The nanobody studied here covers a mostly helical surface, with adjoining loops, on a barstar (barnase inhibitor) domain-containing protein from Snodgrassella. Nothing below is measured: the structures are modelled, and each effect comes from comparing computed interfaces.

Target: MELKTITLDLSNIKDLDSLYNELSLLFGFPDFCGKNVNALIDCMSGVRFPEEGMTKVNICRDECFMLEIKGLCDAPNEIKNTIIFVIECVNERYLIDKMNPAFLLHLIR

Starting nanobody: EVQLVESGGGLVQAGESLRLSCAASGSISGANSVGWYRQPPGKQREGVAAIFSGGGPGYAESVKGRFAISKANAKNTVYLQMNSLRPEDTAVYYCKVRIHIKSYWGQGTQVTVSS

Backbone model:
């Protein structure tokens, strides 16, 4: 399984709106993606299905994103909890449908 | 497995309205998202509107304020109300439902808006 690295820098992320905007830029969410946690989970669940148009940054079925998270230690608790919850939910959808997880977390300073 | 059938398309003049319906063969109350996509002539399919579980609707900027998506769980039906139609809204419109990672698509309904 090959890893595709993508970096989420939390240094200037102070609230959920900033987090949603940063993830939208990072993965290329469509403009119809609502700014809420369930929409985020749904859009990020589409990273292996570019034909569905939920992300412009994609991986193949045999690839996994290595999501590097910079600045997690100093991030607000709400931001930390949201990122972890989203990644758990996305990977759980893949597990339920008997596919390998789409994201691995790599925490960096 | 969920089967989706769209209806309500047709030929209309610019400025008129249409309401699309998407009938599902099974319950959609547990779907993670429901939505409408469209494919304009000679172009790639693009998202129009979606309802995500536990959240409000999201819209493409090009249709915001003119289109409204809704869901009737008791009828297993998703709707798209399209007001103030423009020629650039001409496309085949598809309904989509996502359950976990699997997506189910309808066959599409043609909407043609003449000037």
């Amino acid at each position: 399984m090959e890893l595709k690295t993508i970096t989420l820098d939390l240094s200037n992320i102070k609230d959920l709106d900033s987090l949603y905007n940063e993830l939208s830029l990072l993965f290329g969410f469509p403009d119809f993606c609502g700014k809420n946690v369930n929409a985020l989970i749904d859009c990020m669940s589409g990273v292996r299905f570019p034909e569905e148009g939920m992300t412009k940054v994609n991986i193949c079925r045999d690839e996994c994103f290595m999501l590097e998270i910079k600045g997690l230690c100093d991030a607000p608790n709400e931001i930390k909890n949201t990122i972890i919850f989203v990644i758990e939910c996305v990977n759980e959808r893949y597990l339920i449908d008997k596919m390998n997880p789409a994201f691995l977390l790599h925490l960096i300073r | 497995e969920v089967q989706l059938v769209e209806s309500g398309g047709g030929l209309v003049q610019a400025g008129e309205s249409l309401r699309l319906s998407c009938a599902a063969s099974g319950s959609i109350s547990g779907a993670n998202s429901v939505g409408w996509y469209r494919q304009p002539p000679g172009k790639q399919r693009e998202g129009v509107a979606a309802i995500f579980s536990g959240g409000g609707p999201g819209y493409a900027e090009s249709v915001k304020g003119r289109f409204a998506i809704s869901k009737a769980n008791a009828k297993n039906t998703v709707y798209l109300q399209m007001n103030s139609l423009r020629p650039e809204d001409t496309a085949v419109y598809y309904c989509k439902v996502r359950i976990h990672i699997k997506s189910y698509w309808g066959q599409g309904t043609q909407v043609t808006v003449s000037s």

Numbering is sequential along each chain. Every replacement is in the nanobody, and target residues are marked as such. Each candidate is made from, and compared with, the current lead, the best design so far.

## Candidate 1

What happens with Ser33 to Ala, Phe52 to Leu, Tyr59 to Phe and Ile99 to Leu?

Prediction: A large loss, so the starting design remains the current lead. In CDR1, Ala33 lacks the hydroxyl that hydrogen-bonds to target Asp42. In CDR2, Leu52 still meets target Ala39 and Asp42 but misses target Cys33. Arg98 also loses its salt bridge to target Asp42. Positions 59 and 99 contribute little contact either way, so disruption around that aspartate is a plausible cause.

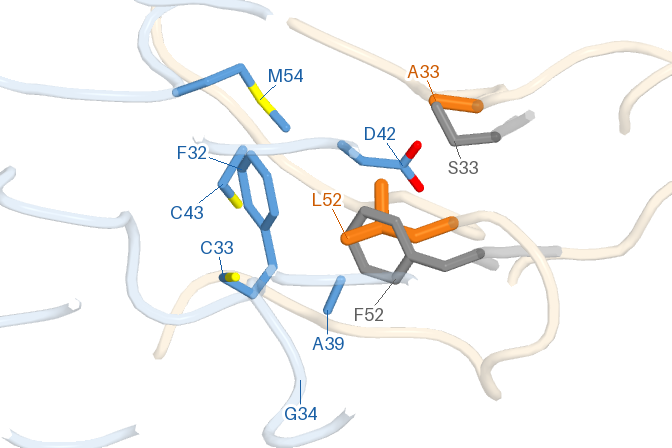
Phe52 to Leu and Ser33 to Ala near target Cys33, Ala39 and Asp42, with old side chains gray, new ones orange and target residues blue. The close-ups each come from a single predicted structure, whose polar contacts are dashed; the discussion ignores those that don't recur across predictions.

## Candidate 2

How do Ser29 to Ala, Ser53 to Glu, Ile101 to Val and Lys102 to Ile fare?

Prediction: They give a gain, and all enter the current lead. In CDR3, Val101 trades contact with target Ser45 for target Arg93, while Ile102 reaches target Phe49, an aromatic partner suited to its nonpolar side chain. Glu53 retains the backbone hydrogen bond to target Asn38, and position 29 makes no lasting contact. No single replacement can take the credit.

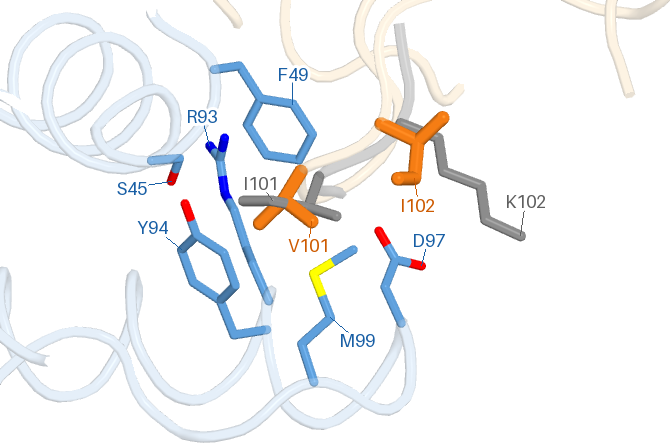
Ile101 to Val and Lys102 to Ile beside target Ser45, Phe49, Arg93 and Asp97.

## Candidate 3

What does Gly56 to Glu do in CDR2?

Prediction: A gain, carried into the current lead. Glycine has no steady contact, whereas glutamate rests against target Asn36 and hydrogen-bonds to it, a natural pairing of carboxylate and amide. Nearby, Glu53 forms a salt bridge with target Arg93, and Phe52 shifts from target Cys33 to Asn38. The benefit may therefore involve the whole loop.

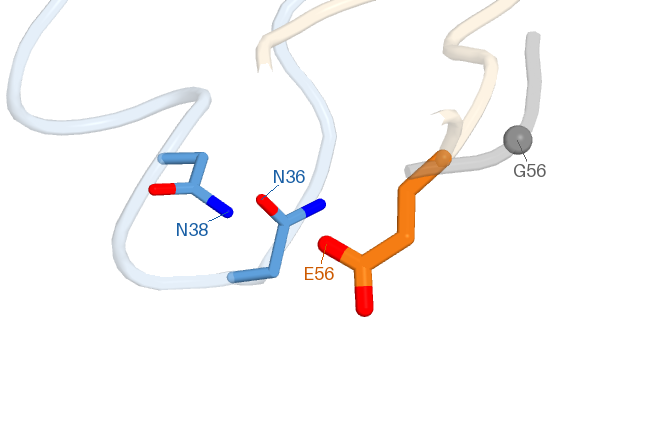
Gly56 to Glu beside target Asn36 and Asn38.

## Candidate 4

What follows from Glu53 to Ser and Val101 to Ile?

Prediction: A loss; neither is kept. Ser53 hydrogen-bonds to target Asn38 but cannot form the salt bridge with target Arg93. The larger Ile101 adds target Ser45 and Met99, yet His100 loses its hold on target Arg93 and Ile102 leaves target Phe49. Either replacement could be responsible.

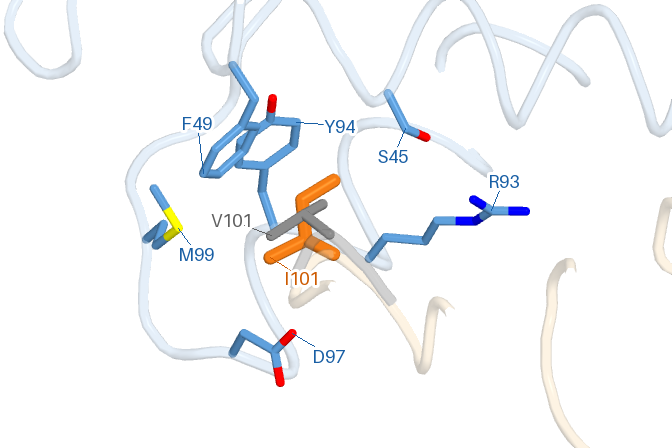
Val101 to Ile among target Ser45, Phe49, Tyr94 and Met99.

## Candidate 5

How does Glu53 to His fare alone?

Prediction: It brings a loss and is dropped. Histidine only grazes target Asn38 and forms no salt bridge with target Arg93, while Glu56 loses its hydrogen bond to target Asn36. This suggests that negative charge at 53 helps seat CDR2.

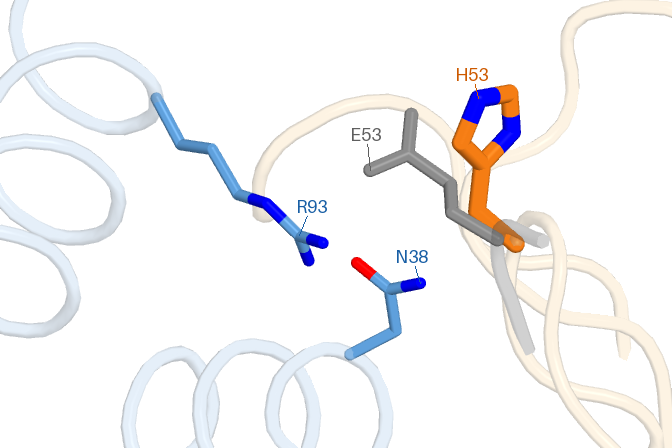
Glu53 to His near target Asn38 and Arg93.

## Candidate 6

What is the effect of Asn32 to Ser with Ile99 to Phe?

Prediction: Essentially none, and the current lead stays. Asn32 lies against target Arg93, while the shorter serine only brushes target Arg93 and Asp42. Phe99, like isoleucine, scarcely reaches target Asp97, so its ring finds little use.

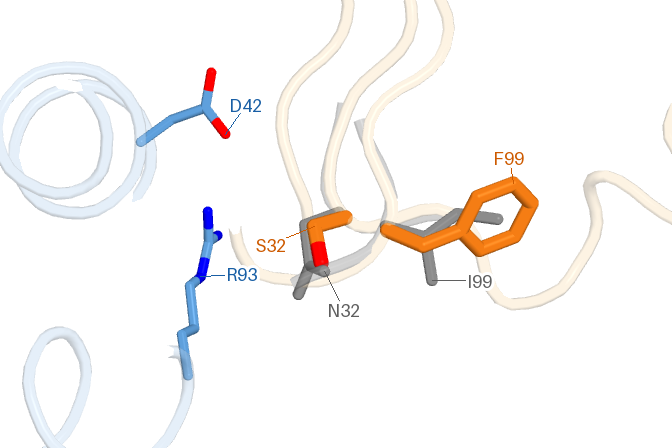
Asn32 to Ser near target Asp42 and Arg93.

## Candidate 7

What about Asn32 to Ser by itself?

Prediction: The result is level with the current lead, which is retained. Contact with target Arg93 fades and nothing else shifts, suggesting that the asparagine contributes little.

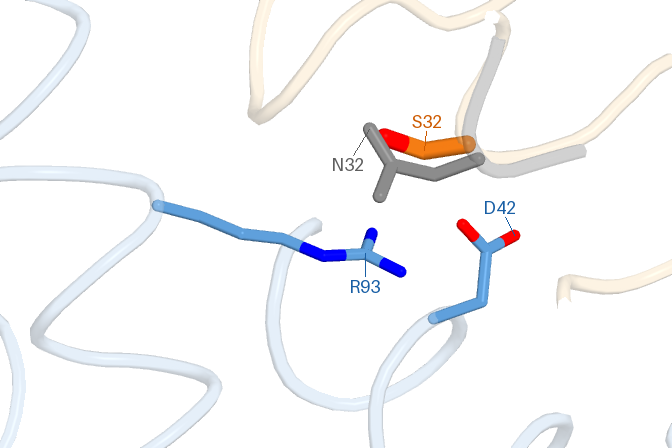
Asn32 to Ser alone, with target Asp42 and Arg93.

## Candidate 8

How do Ala29 to Ser, Glu53 to Arg, Glu56 to Gly and Ile102 to Lys compare?

Prediction: The set shows a loss and is discarded. Arg53 keeps the backbone bond to target Asn38, but its positive charge cannot pair with target Arg93. Gly56 gives up target Asn36, and Lys102 exchanges target Phe49 for Asp97. Position 29 still has no steady partner, so the other replacements are likelier causes.

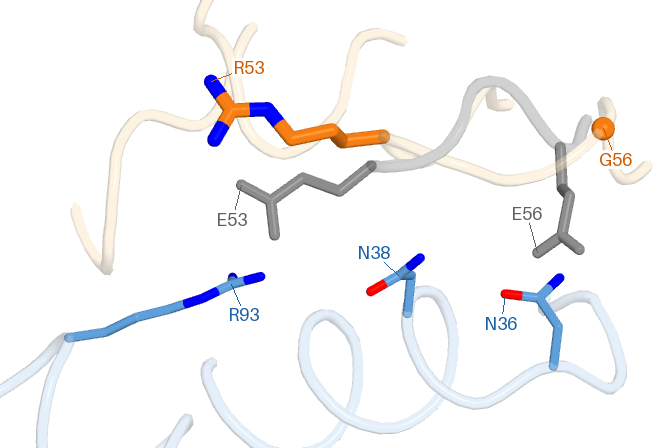
Glu53 to Arg and Glu56 to Gly near target Asn36, Asn38 and Arg93.

## Candidate 9

What does Ala50 to Val change?

Prediction: Little or nothing, so alanine stays. Both nonpolar side chains sit against target Phe32. Arg98 adds a hydrogen bond to the backbone of target Asp42, without evident benefit.

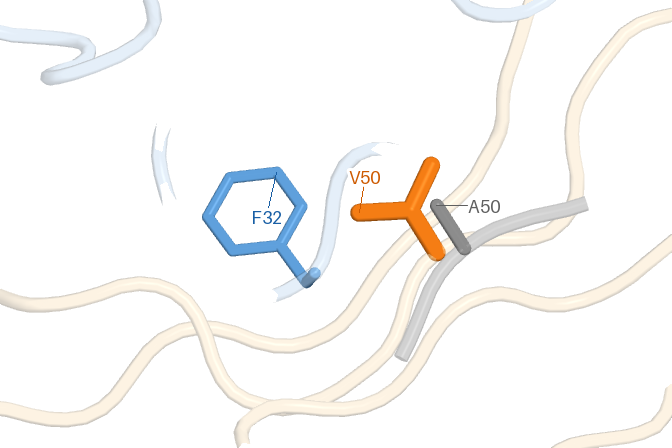
Ala50 to Val against target Phe32.

## Candidate 10

Where do Glu53 to His and Tyr59 to Phe leave the design?

Prediction: At a loss, with the current lead unchanged. His53 keeps the backbone bond to target Asn38, but the salt bridge to target Arg93 and Glu56's bond to target Asn36 disappear. Either ring at 59 merely skims target Asp31 and Phe32. Candidate 5 suggests that histidine is enough to explain the result.

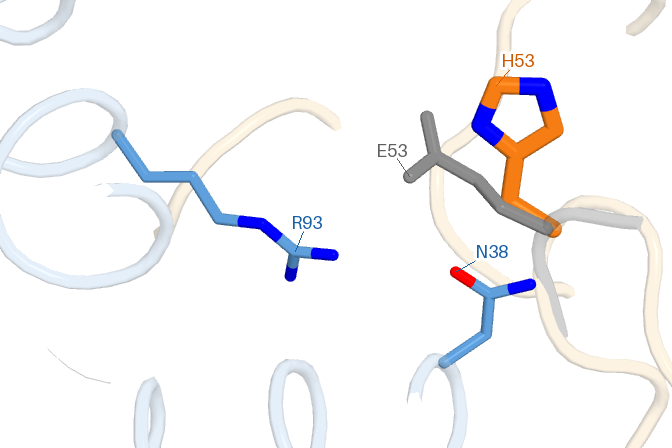
Glu53 to His beside target Asn38 and Arg93.

## Candidate 11

What comes of Glu53 to Arg with Glu56 to Gly?

Prediction: A loss results, and both glutamates stay. The salt bridge to target Arg93 and the contacts with target Asn36 vanish, as in candidate 8. This pair is thus unfavorable even with Ala29 and Ile102 in place.

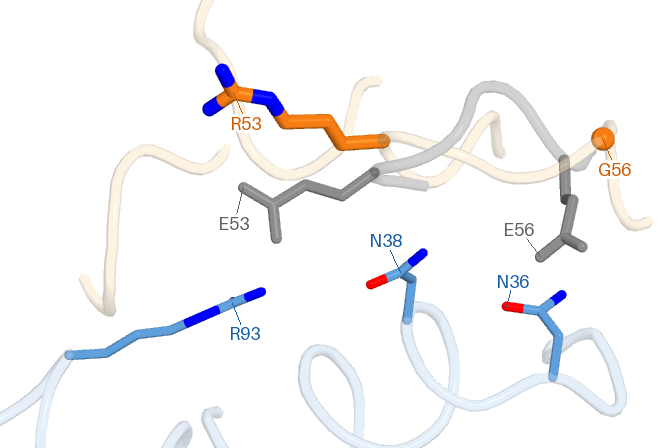
Glu53 to Arg and Glu56 to Gly, with target Asn36, Asn38 and Arg93.

## Candidate 12

How does the interface respond to Ser33 to Arg?

Prediction: With a large loss, so serine is retained. Arginine swaps the hydrogen bond to target Asp42 for a salt bridge and reaches target Met54. However, Phe52 loses target Asn38 and Ile102 loses target Phe49. The long side chain probably disturbs the fit, despite its complementary charge.

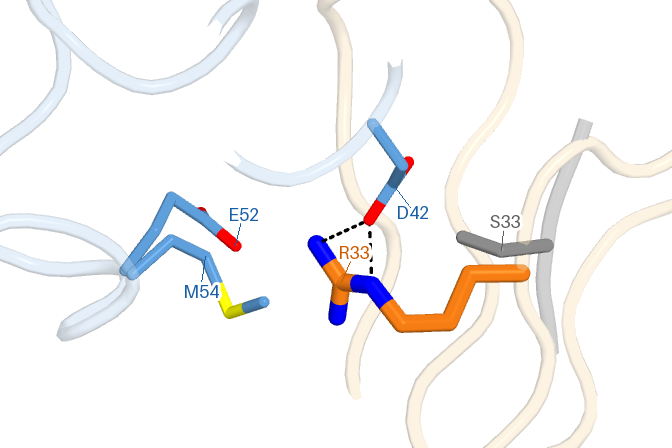
Ser33 to Arg near target Asp42, Glu52 and Met54.

## Candidate 13

What happens with Phe52 to Val, Arg98 to Lys, Ile102 to Val and Ser103 to Glu?

Prediction: The loss is large, and none is adopted. Ser103's hydrogen bond to target Glu52 gives way to a carboxylate close to target Glu51 and Glu52, where repulsion is likely. Val102 misses target Phe49. Val52 keeps its partners and Lys98 preserves the salt bridges to target Asp42 and Glu52, but Glu53 loses target Arg93. The blame cannot be apportioned.

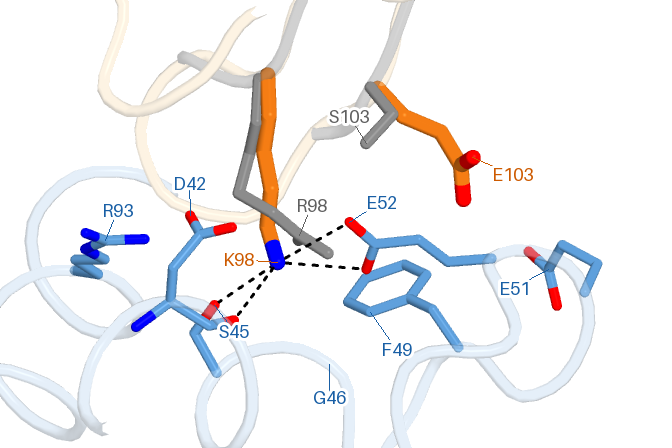
Arg98 to Lys and Ser103 to Glu near target Asp42, Glu51 and Glu52.

## Candidate 14

What do Asn32 to Thr and Ala50 to Leu produce?

Prediction: No appreciable change, and the current lead stands. Thr32 preserves contact with target Arg93, while Leu50 keeps target Phe32 and adds target Met54. There seems to be room at 50, but no reward for filling it.

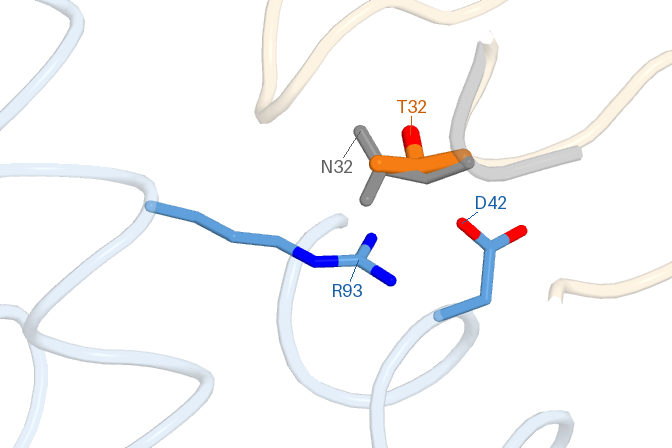
Asn32 to Thr near target Asp42 and Arg93.

## Candidate 15

How do Phe52 to Asp, Gly54 to Phe, Glu56 to Leu and His100 to Asn fare?

Prediction: They produce a large loss and are set aside. Asp52 abandons the ring's packing against target Ala39 and Asp42, Leu56 cannot hydrogen-bond to target Asn36, and Glu53 loses target Asn38 and Arg93. Phe54 does settle against target Asn38, and Asn100 keeps histidine's contacts while adding a hydrogen bond to target Asp97. The damage therefore appears centered on CDR2.

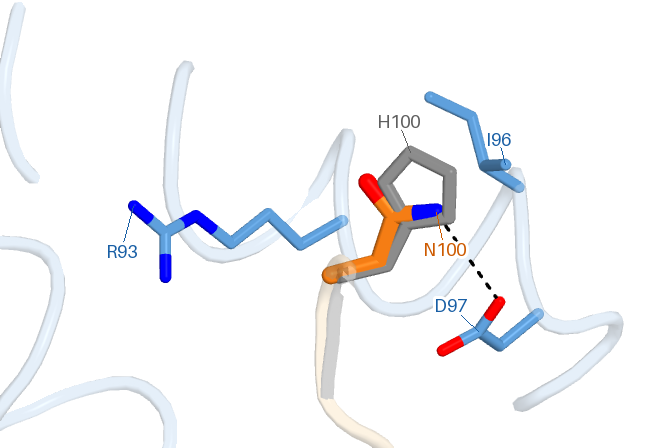
His100 to Asn beside target Arg93, Ile96 and Asp97.

## Candidate 16

What is the outcome of Asn32 to Ser with Pro57 to Lys?

Prediction: A gain, and both join the current lead. Ser32 alone makes no difference in candidate 7, which points to Lys57 or the combination. Neither proline nor lysine at 57 steadily touches the target, so direct contact offers no explanation. Removing proline may let CDR2 adjust: Glu56 moves its hydrogen bond from target Asn36 to Asn38, while Glu53 loses its backbone bond there. Ile102 also regains a backbone bond to target Asp97.

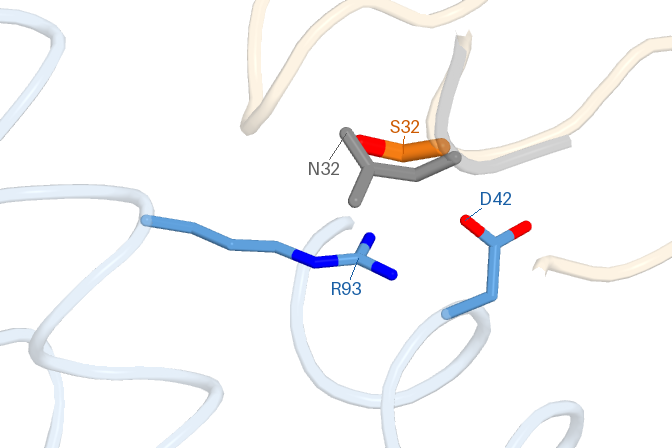
Asn32 to Ser, shown with target Asp42 and Arg93.

## Candidate 17

What follows from Glu56 to Gly, Val101 to Leu, Ile102 to Lys and Ser103 to Thr?

Prediction: A large loss leaves the current lead in place. Gly56 forfeits the hydrogen bond to target Asn38, and Glu53's salt bridge goes too. Leu101 still packs but loses its backbone bond to target Asp97, and Lys102 detaches from target Phe49 and Asp97. Thr103 preserves the hydrogen bond to target Glu52. Weakening both loops together probably accounts for the size of the loss.

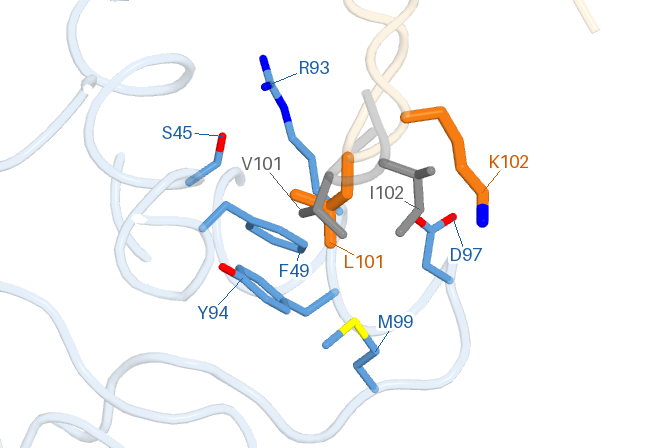
Val101 to Leu and Ile102 to Lys near target Phe49, Tyr94 and Asp97.

## Candidate 18

How do Phe52 to Leu, Tyr59 to Gly, Ile99 to Tyr and Ser103 to Gly compare?

Prediction: They amount to a loss and are not kept. Gly103 removes the hydrogen bond to target Glu52, and Tyr99 finds no steady partner. Leu52 retains phenylalanine's partners and adds target Cys33, while Gly59 forms a backbone hydrogen bond with target Phe32. The missing hydroxyl or smaller side chain at 52 may matter, but neither is isolated.

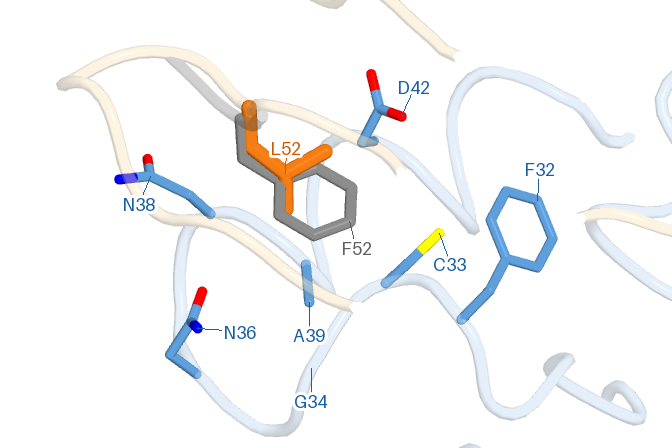
Phe52 to Leu among target Cys33, Asn38, Ala39 and Asp42.

## What this target wants

Candidate 16 is the best design overall, with a confidently modelled interface and a large predicted gain over the start. It carries Ala29, Ser32, Glu53, Glu56, Lys57, Val101 and Ile102.

Final nanobody: EVQLVESGGGLVQAGESLRLSCAASGSIAGASSVGWYRQPPGKQREGVAAIFEGGEKGYAESVKGRFAISKANAKNTVYLQMNSLRPEDTAVYYCKVRIHVISYWGQGTQVTVSS

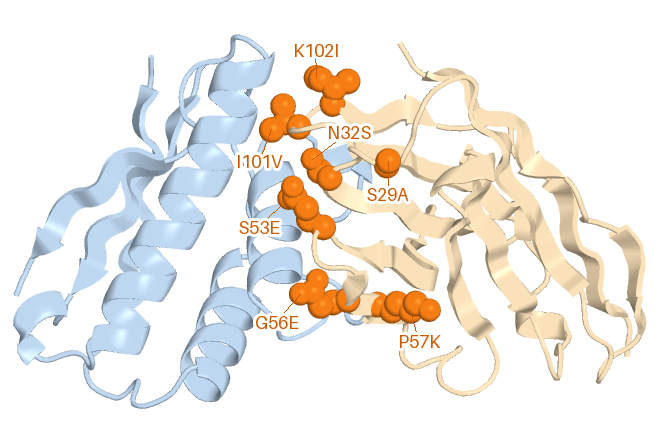
The final complex, with the target pale blue, the nanobody pale orange and side chains that differ from the start as orange spheres.

The predictions favor a small hydrogen-bonding serine at 33, facing target Asp42, and glutamates at 53 and 56, facing target Arg93 and Asn36/Asn38. These positions have the clearest support from single replacements. Lysine at 57 is favored over proline, at least alongside Ser32.

Evidence from combined replacements favors Phe52 over target Ala39 and Asp42, nonpolar Val101 and Ile102 at target Phe49 with backbone bonds to target Asp97, and a hydroxyl at 103 for target Glu52. The model also retains Lys96 and Arg98 against the target's acidic residues, His100 against target Arg93, and framework contacts from Tyr37, Glu61 and Trp105. Positions 32 and 50 tolerate the modest changes tried.

The predictions argue against arginine at 33, removing either CDR2 glutamate and, less directly, placing an acid at 103 beside target Glu51 and Glu52. Added contacts are no guarantee of a gain, especially when established ones are lost.